# Side-chain swaps in a minibinder against a KaiB family protein

The target was a circadian clock KaiB family protein from Aquisalimonas lutea.

Target sequence: MSQVQSANTTLTLFVTGRAPRSERARAHLHAILREIGRDVESVREIDLLQQPLLTIEYGIFATPALLREDTADSRTILYGDLSDNASLRRFLLESDQ

Starting binder: QIKIYFQGFDEAEVGQDRRALIDRLRALASKGEISKSEVKKKVKNAFDRLVSAFKAQGKDTTNLEKIFDAYIDSDDFLFLLLEQQ

Backbone model:
Amino acid sequence: MSQVQSANTTLTLFVTGRAPRSERARAHLHAILREIGRDVESVREIDLLQQPLLTIEYGIFATPALLREDTADSRTILYGDLSDNASLRRFLLESDQ
Amino acid sequence: QIKIYFQGFDEAEVGQDRRALIDRLRALASKGEISKSEVKKKVKNAFDRLVSAFKAQGKDTTNLEKIFDAYIDSDDFLFLLLEQQ
């Protein structure tokens, strides 16, 4: 049975306020999501300035960071401004190995 | 299990978020909403994880370690633990 449409995968983008690199990452992510036909509103966004306790819980202290959770035991984090479109596209379409 | 990758990551910009995050953590600590020692431990652990991921990918960690050491040992971080509003 194909699992190309994993129902349990969640995406969270961690940002810091209006930092220019966080703005770039959001823009790159949204552009690629639209390109591959995925809903940009399916990505949860957490701002370290507004929800600092969540940043402690997730252990994310460098932004921007894109978190993918495939299962309860499987997390993949992509740090950086998401400017490499090919790498970002692969990250979004890849199932965890 | 946590896998970590980097793309368009600028080590120098990690420090730029430091002041804003410290201000928010300071406000929470002054209200008693977090333990100051637990925050320091969690920040240290998270930075160590990033350094380890750099090493695993064959990247030079010297600059990143310097930035993290300055963060942890700085007056800004100590200021987080001592200041109240």

All structures and outcomes here are computed predictions, untested by experiment.

## Step 1: Leucine in place of Phe6, glutamine in place of Leu50

The binder's Phe6, on strand 1, and Leu50, on helix 2, both rested against target Tyr79. Predicted affinity fell far below that of the parent, the best design so far. The variant had no reliable placement, perhaps because Tyr79 needed the hydrophobic cover of one or both residues.

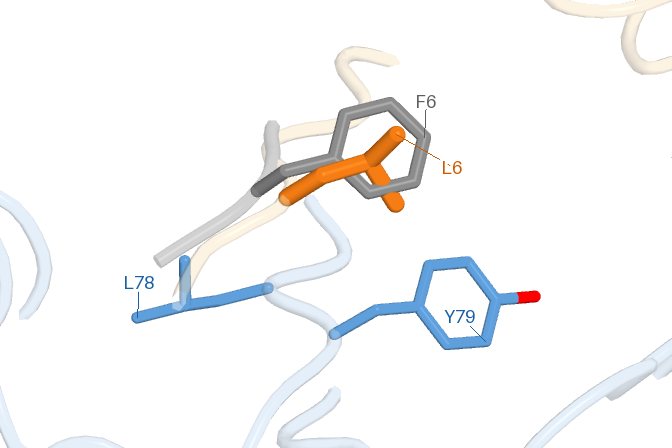
Leucine in place of Phe6 near target Leu78 and Tyr79, with the old side chain gray, the new one orange and target residues blue. Throughout, dashed lines are the polar contacts of just the one model drawn; a bond that most other predictions lack is treated as absent in the text.

## Step 2: Leucine in place of Lys3, histidine in place of Asp17

Lys3, on strand 1, paired with the backbone of target Arg75 and Ile77, touched Thr76 and formed a salt bridge with Asp96. Asp17, on helix 1, bridged to target Arg21, hydrogen-bonded to Thr63 and touched Thr16. The computed verdict was a badly impaired binder. The complex was too uncertain to show why.

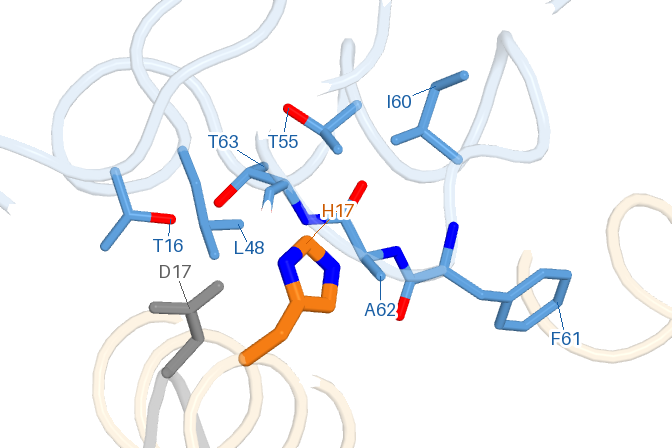
Histidine in place of Asp17, near target Thr16, Phe61 and Thr63.

## Step 3: Methionine in place of Val14, phenylalanine in place of Leu21

On helix 1, Val14 grazed target Ala62, and Leu21 lay against target Leu48 and Phe61. I would expect these swaps to weaken binding greatly. No dependable complex emerged; one of the larger side chains may have crowded this face.

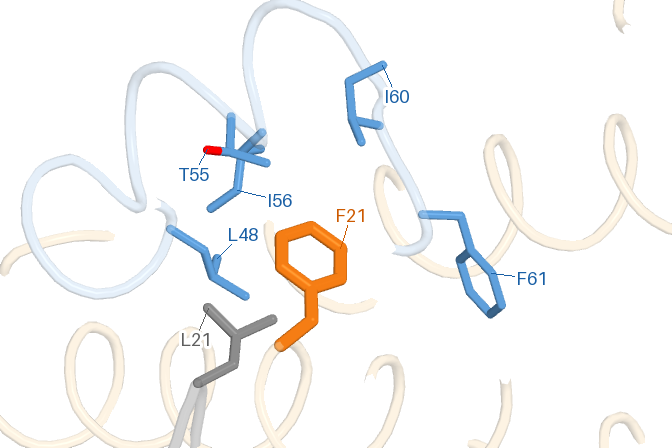
Phenylalanine in place of Leu21, near target Leu48, Ile56 and Phe61.

## Step 4: Serine in place of Gln1, alanine in place of Arg18

Gln1 began strand 1 with backbone hydrogen bonds to target Asp73 and Arg75, while Arg18, on helix 1, had no lasting contact. What this variant did to modelled binding was improve it, and it became the parent.

Ser1 kept the backbone bonds and Ala18 brushed target Phe61. Binder Leu21 gained target Leu49, while Gln7 lost its bond to target Ser87. Removing an unpartnered charge near a hydrophobic surface may have helped, though neither swap was tested alone.

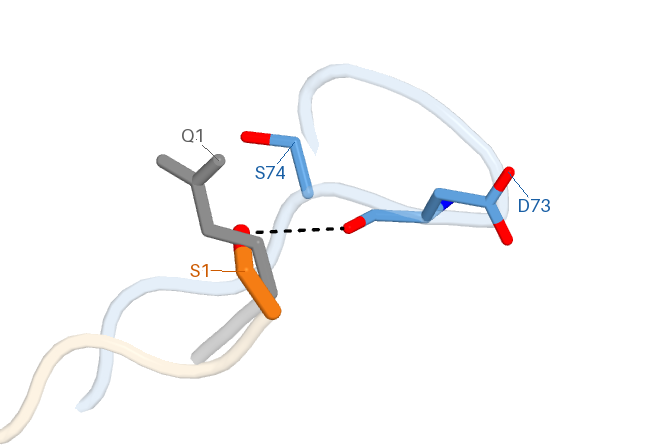
Serine in place of Gln1, near target Asp73 and Ser74.

## Step 5: Tyrosine in place of Asp17, isoleucine in place of Leu21

Asp17 engaged target Thr16, Arg21 and Thr63, and Leu21 nestled among target Thr16, Leu48, Leu49, Thr55 and Phe61. With these swaps, the hold on the target was predicted to weaken.

Tyr17 lay against target Arg21, Ala62 and Thr63, trading the salt bridge for a hydrogen bond. Ile21 gained target Ile56 but lost Thr16, Leu49 and Phe61, so its branched shape may have fitted less well.

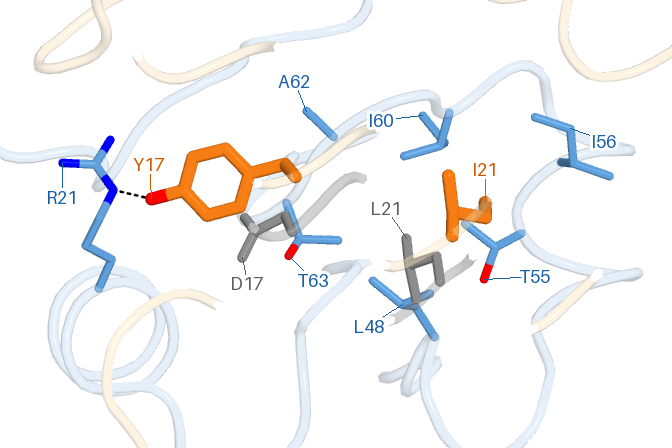
Tyrosine in place of Asp17 and isoleucine in place of Leu21, near target Arg21, Leu48 and Thr63.

## Step 6: Isoleucine in place of Ala18, alanine in place of Leu21

Ala18 only skimmed target Phe61, whereas Leu21 spanned the patch from that ring to target Leu48 and Leu49. The predicted binding outlook was strongly negative.

Both new residues touched target Phe61, but Ala21 reached nothing else. Bulk at position 18 apparently could not replace the leucine's reach.

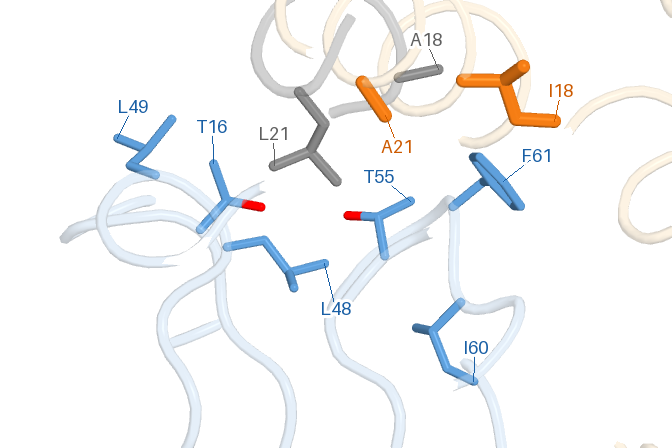
Isoleucine in place of Ala18 and alanine in place of Leu21, near target Leu48, Leu49 and Phe61.

## Step 7: Phenylalanine in place of Lys3, alanine in place of Leu21

Lys3 lay over target Thr76 in the strand pairing, and Leu21 filled the patch beside target Phe61. Computed affinity dropped far below the parent's. There was no trustworthy structure, but Ala21, shared with the previous step, was the natural suspect.

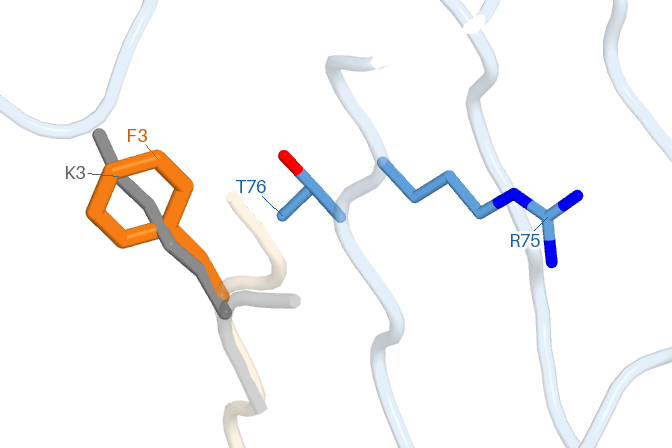
Phenylalanine in place of Lys3, near target Arg75 and Thr76.

## Step 8: Leucine in place of Lys3, glutamine in place of Glu13

Lys3 touched target Thr76, and Glu13, on helix 1, formed a salt bridge with target Arg21. The predicted verdict was a roughly equivalent binder, and the parent stayed.

Leu3 preserved the backbone bonds and packing, while Gln13 met target Arg21 without the bridge. Neither charge seemed essential, which pointed to His17 as the likelier trouble in step 2.

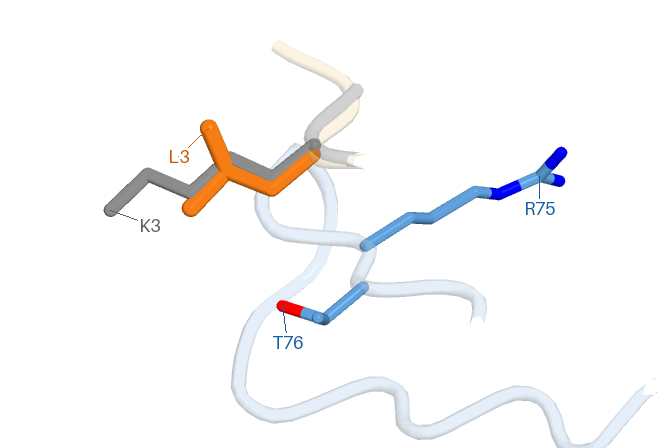
Leucine in place of Lys3, near target Arg75 and Thr76.

## Step 9: Aspartate in place of Glu13, tryptophan in place of Val43

Glu13 paired with target Arg21, and Val43, on helix 2, leaned on target Phe61. My expectation from the prediction was weaker binding.

Asp13 scarcely reached target Arg21. Trp43 still met the ring, but binder Gln7 and Gly8 lost their backbone bonds to target Asp81. The large indole may have nudged the binder out of position.

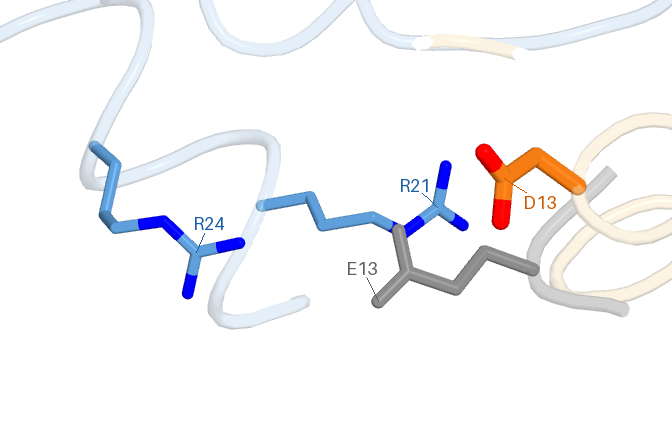
Aspartate in place of Glu13, near target Arg21 and Arg24.

## Step 10: Leucine in place of Ile4, arginine in place of Glu13

Ile4, on strand 1, sat against target Tyr79, while Glu13 offset the charge of target Arg21. The variant's effect on modelled binding was a sharp reduction. Its placement was uncertain, though repulsion between the two arginines was plausible, as was leucine's weaker preference for strands.

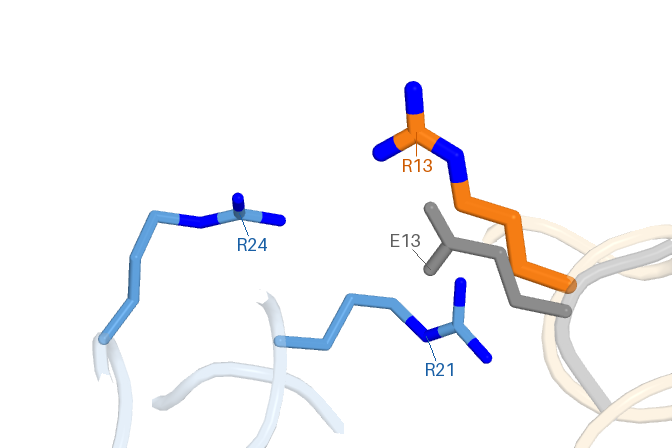
Arginine in place of Glu13, near target Arg21 and Arg24.

## Step 11: Valine in place of Phe9, aspartate in place of Gln16

Phe9, in the loop after strand 1, covered target Tyr79 and Gly80; Gln16, on helix 1, hydrogen-bonded to target Arg21. With both swapped, binding was expected to weaken severely. No convincing complex formed, possibly because valine was too short to cover the tyrosine.

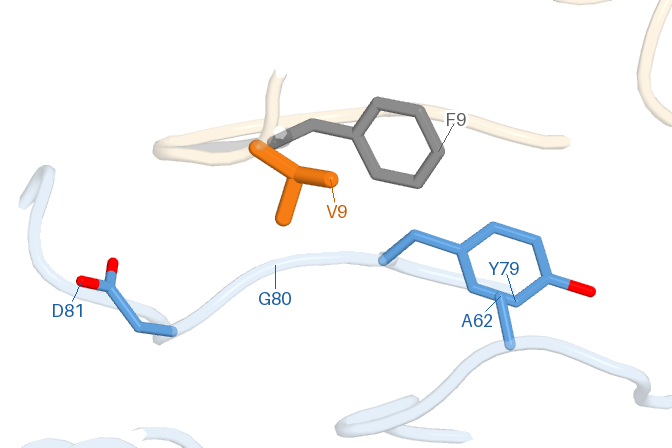
Valine in place of Phe9, near target Tyr79 and Gly80.

## Step 12: Histidine in place of Tyr5, glutamine in place of Leu21

Tyr5, on strand 1, touched target Thr76 and paired with the backbone of Ile77 and Tyr79. Leu21 sat between target Leu48 and Phe61. The computed outlook for binding was very poor. Without a credible structure, I could only suspect the cost of burying a polar amide in that greasy patch.

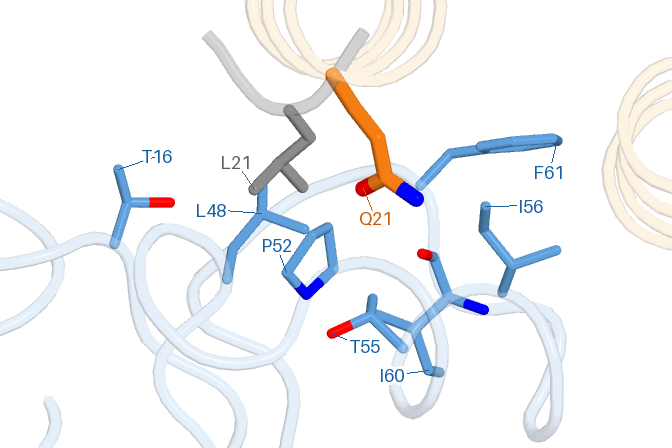
Glutamine in place of Leu21, near target Leu48, Thr55 and Phe61.

## Step 13: Phenylalanine in place of Ile4, glutamate in place of Leu28

Ile4 contacted target Tyr79, and Leu28, on helix 1, contacted target Pro52 and Leu53. Predicted affinity was greatly diminished against the parent.

Phe4 reached both target Ile77 and Tyr79, but binder Gly8 lost its backbone bond to target Asp81. Glu28 kept the leucine's nonpolar neighbours, probably a costly setting for a carboxylate.

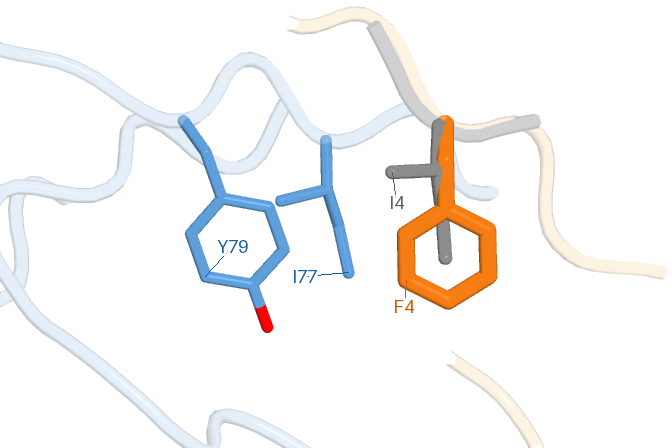
Phenylalanine in place of Ile4, near target Ile77 and Tyr79.

## Step 14: Asparagine in place of both Gln7 and Gly8

Gln7, ending strand 1, touched target Leu78, Leu82 and Asp84 and hydrogen-bonded to the backbone of Tyr79, Asp81, Ser83 and Asp84. Gly8 made a backbone bond to target Asp81. The modelled verdict was an improved binder, and both swaps were carried forward.

Asn7 kept those contacts and added a backbone bond to target Leu82. Asn8 gave up glycine's backbone pairing but packed against target Asp81 and hydrogen-bonded to it and Ser83. Short amides seemed to suit this polar loop, although their separate contributions were unresolved.

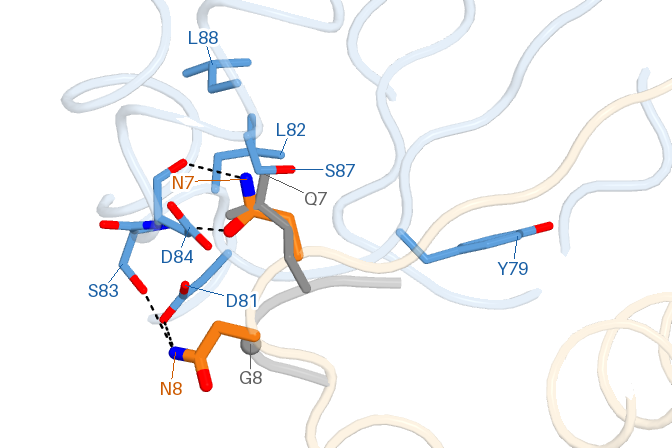
Asparagine in place of Gln7 and Gly8, near target Asp81, Leu82, Ser83 and Asp84.

## Step 15: Threonine in place of Ile2, isoleucine in place of Ala20

Ile2, on strand 1, grazed target Arg75 and Ile77, and Ala20, on helix 1, grazed target Leu49. I would expect binding to be about unchanged, and the parent was kept.

Thr2 settled against both its neighbours and hydrogen-bonded to target Arg75, while Ile20 remained peripheral. The new bond may merely have replaced one to water.

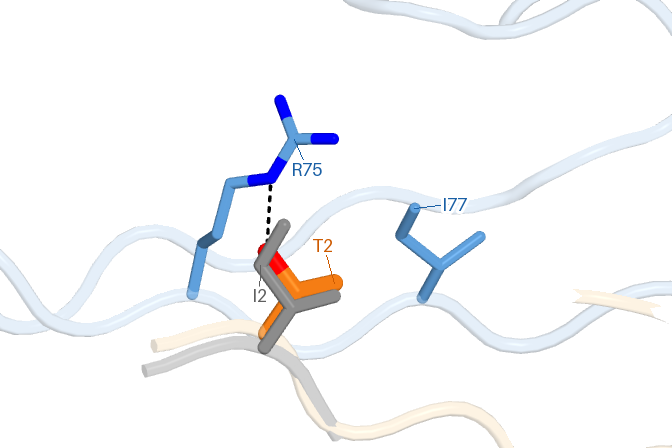
Threonine in place of Ile2, near target Arg75 and Ile77.

## Step 16: Aspartate in place of Glu13, phenylalanine in place of Asp17

Glu13 bridged to target Arg21; Asp17 now only touched target Thr16 and hydrogen-bonded to Thr63. What the pair did to predicted binding was improve it, giving a new parent.

Asp13 kept the salt bridge and reached target Thr63. Phe17 lodged among target Leu48, Thr55, Ile60, Phe61, Ala62 and Thr63. Binder Leu21 shifted from target Phe61 to Ile56, and binder Lys42 gained a bridge to target Glu57. Filling a largely hydrophobic pocket was the likely benefit. The more polar histidine and tyrosine may have suited it less, but each had come with a different second swap.

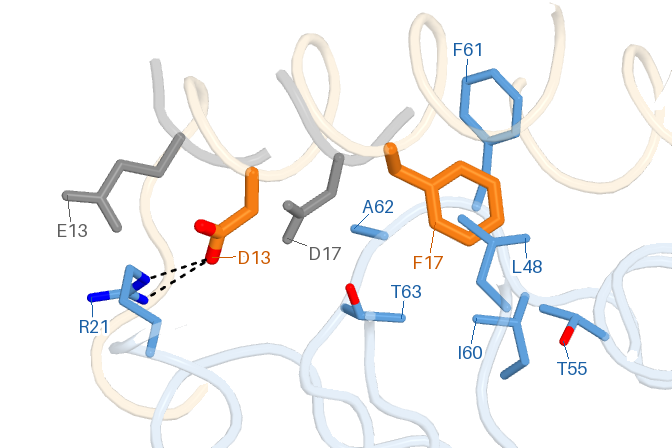
Aspartate in place of Glu13 and phenylalanine in place of Asp17, near target Arg21, Leu48, Phe61 and Thr63.

## Step 17: Lysine in place of Tyr5, glutamine in place of Leu28

Tyr5 lay over target Thr76, and Leu28 touched target Leu53. Modelled affinity declined relative to the parent.

Lys5 retained the strand contacts and added a salt bridge to target Glu94, while Gln28 met target Pro52 instead of Leu53. The bridge probably could not repay the loss of the ring, the leucine or both.

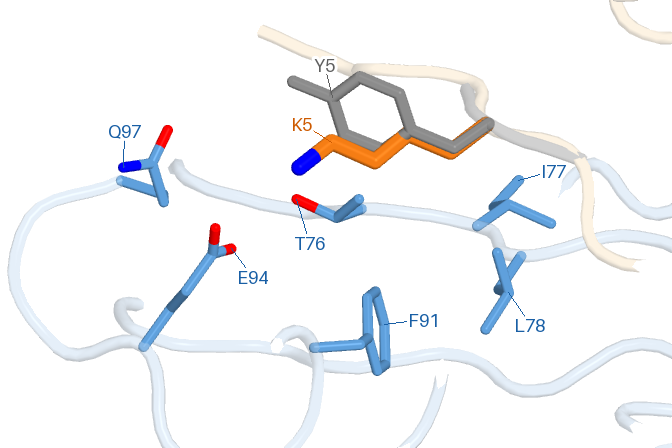
Lysine in place of Tyr5, near target Thr76 and Glu94.

## The final design

The best design came from step 16 and was predicted to bind far better than the start. It carried Ser1, Asn7, Asn8, Asp13, Phe17 and Ala18.

Final binder: SIKIYFNNFDEADVGQFARALIDRLRALASKGEISKSEVKKKVKNAFDRLVSAFKAQGKDTTNLEKIFDAYIDSDDFLFLLLEQQ

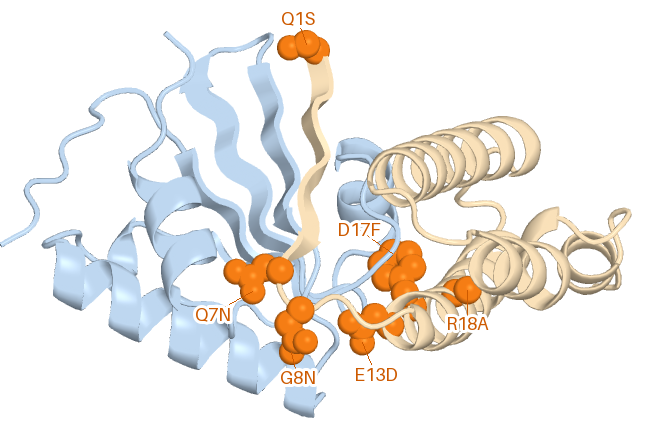
The final complex, with the target pale blue, the binder pale orange and side chains that differ from the start as orange spheres.

## What this target wants

The predictions favored a binder strand, positions 1 to 7, paired with the target backbone from Asp73 to Leu82. They preferred short amides at binder positions 7 and 8, and hydrophobic Ile4, Phe6, Phe9 and Leu50 around target Tyr79.

On the helical face, they favored phenylalanine at binder position 17, leucine at 21 and 28, and nonpolar Val43 and Phe47 against target Phe61. An acid at binder position 13 suited target Arg21, though glutamine appeared tolerable, as did some variation at binder positions 2, 3 and 20.

Because the swaps came in pairs, the cautions are inferences. The predictions disfavored replacing the binder's Leu21, putting polar groups at 28, arginine at 13 or tryptophan at 43, and thinning the cover over target Tyr79.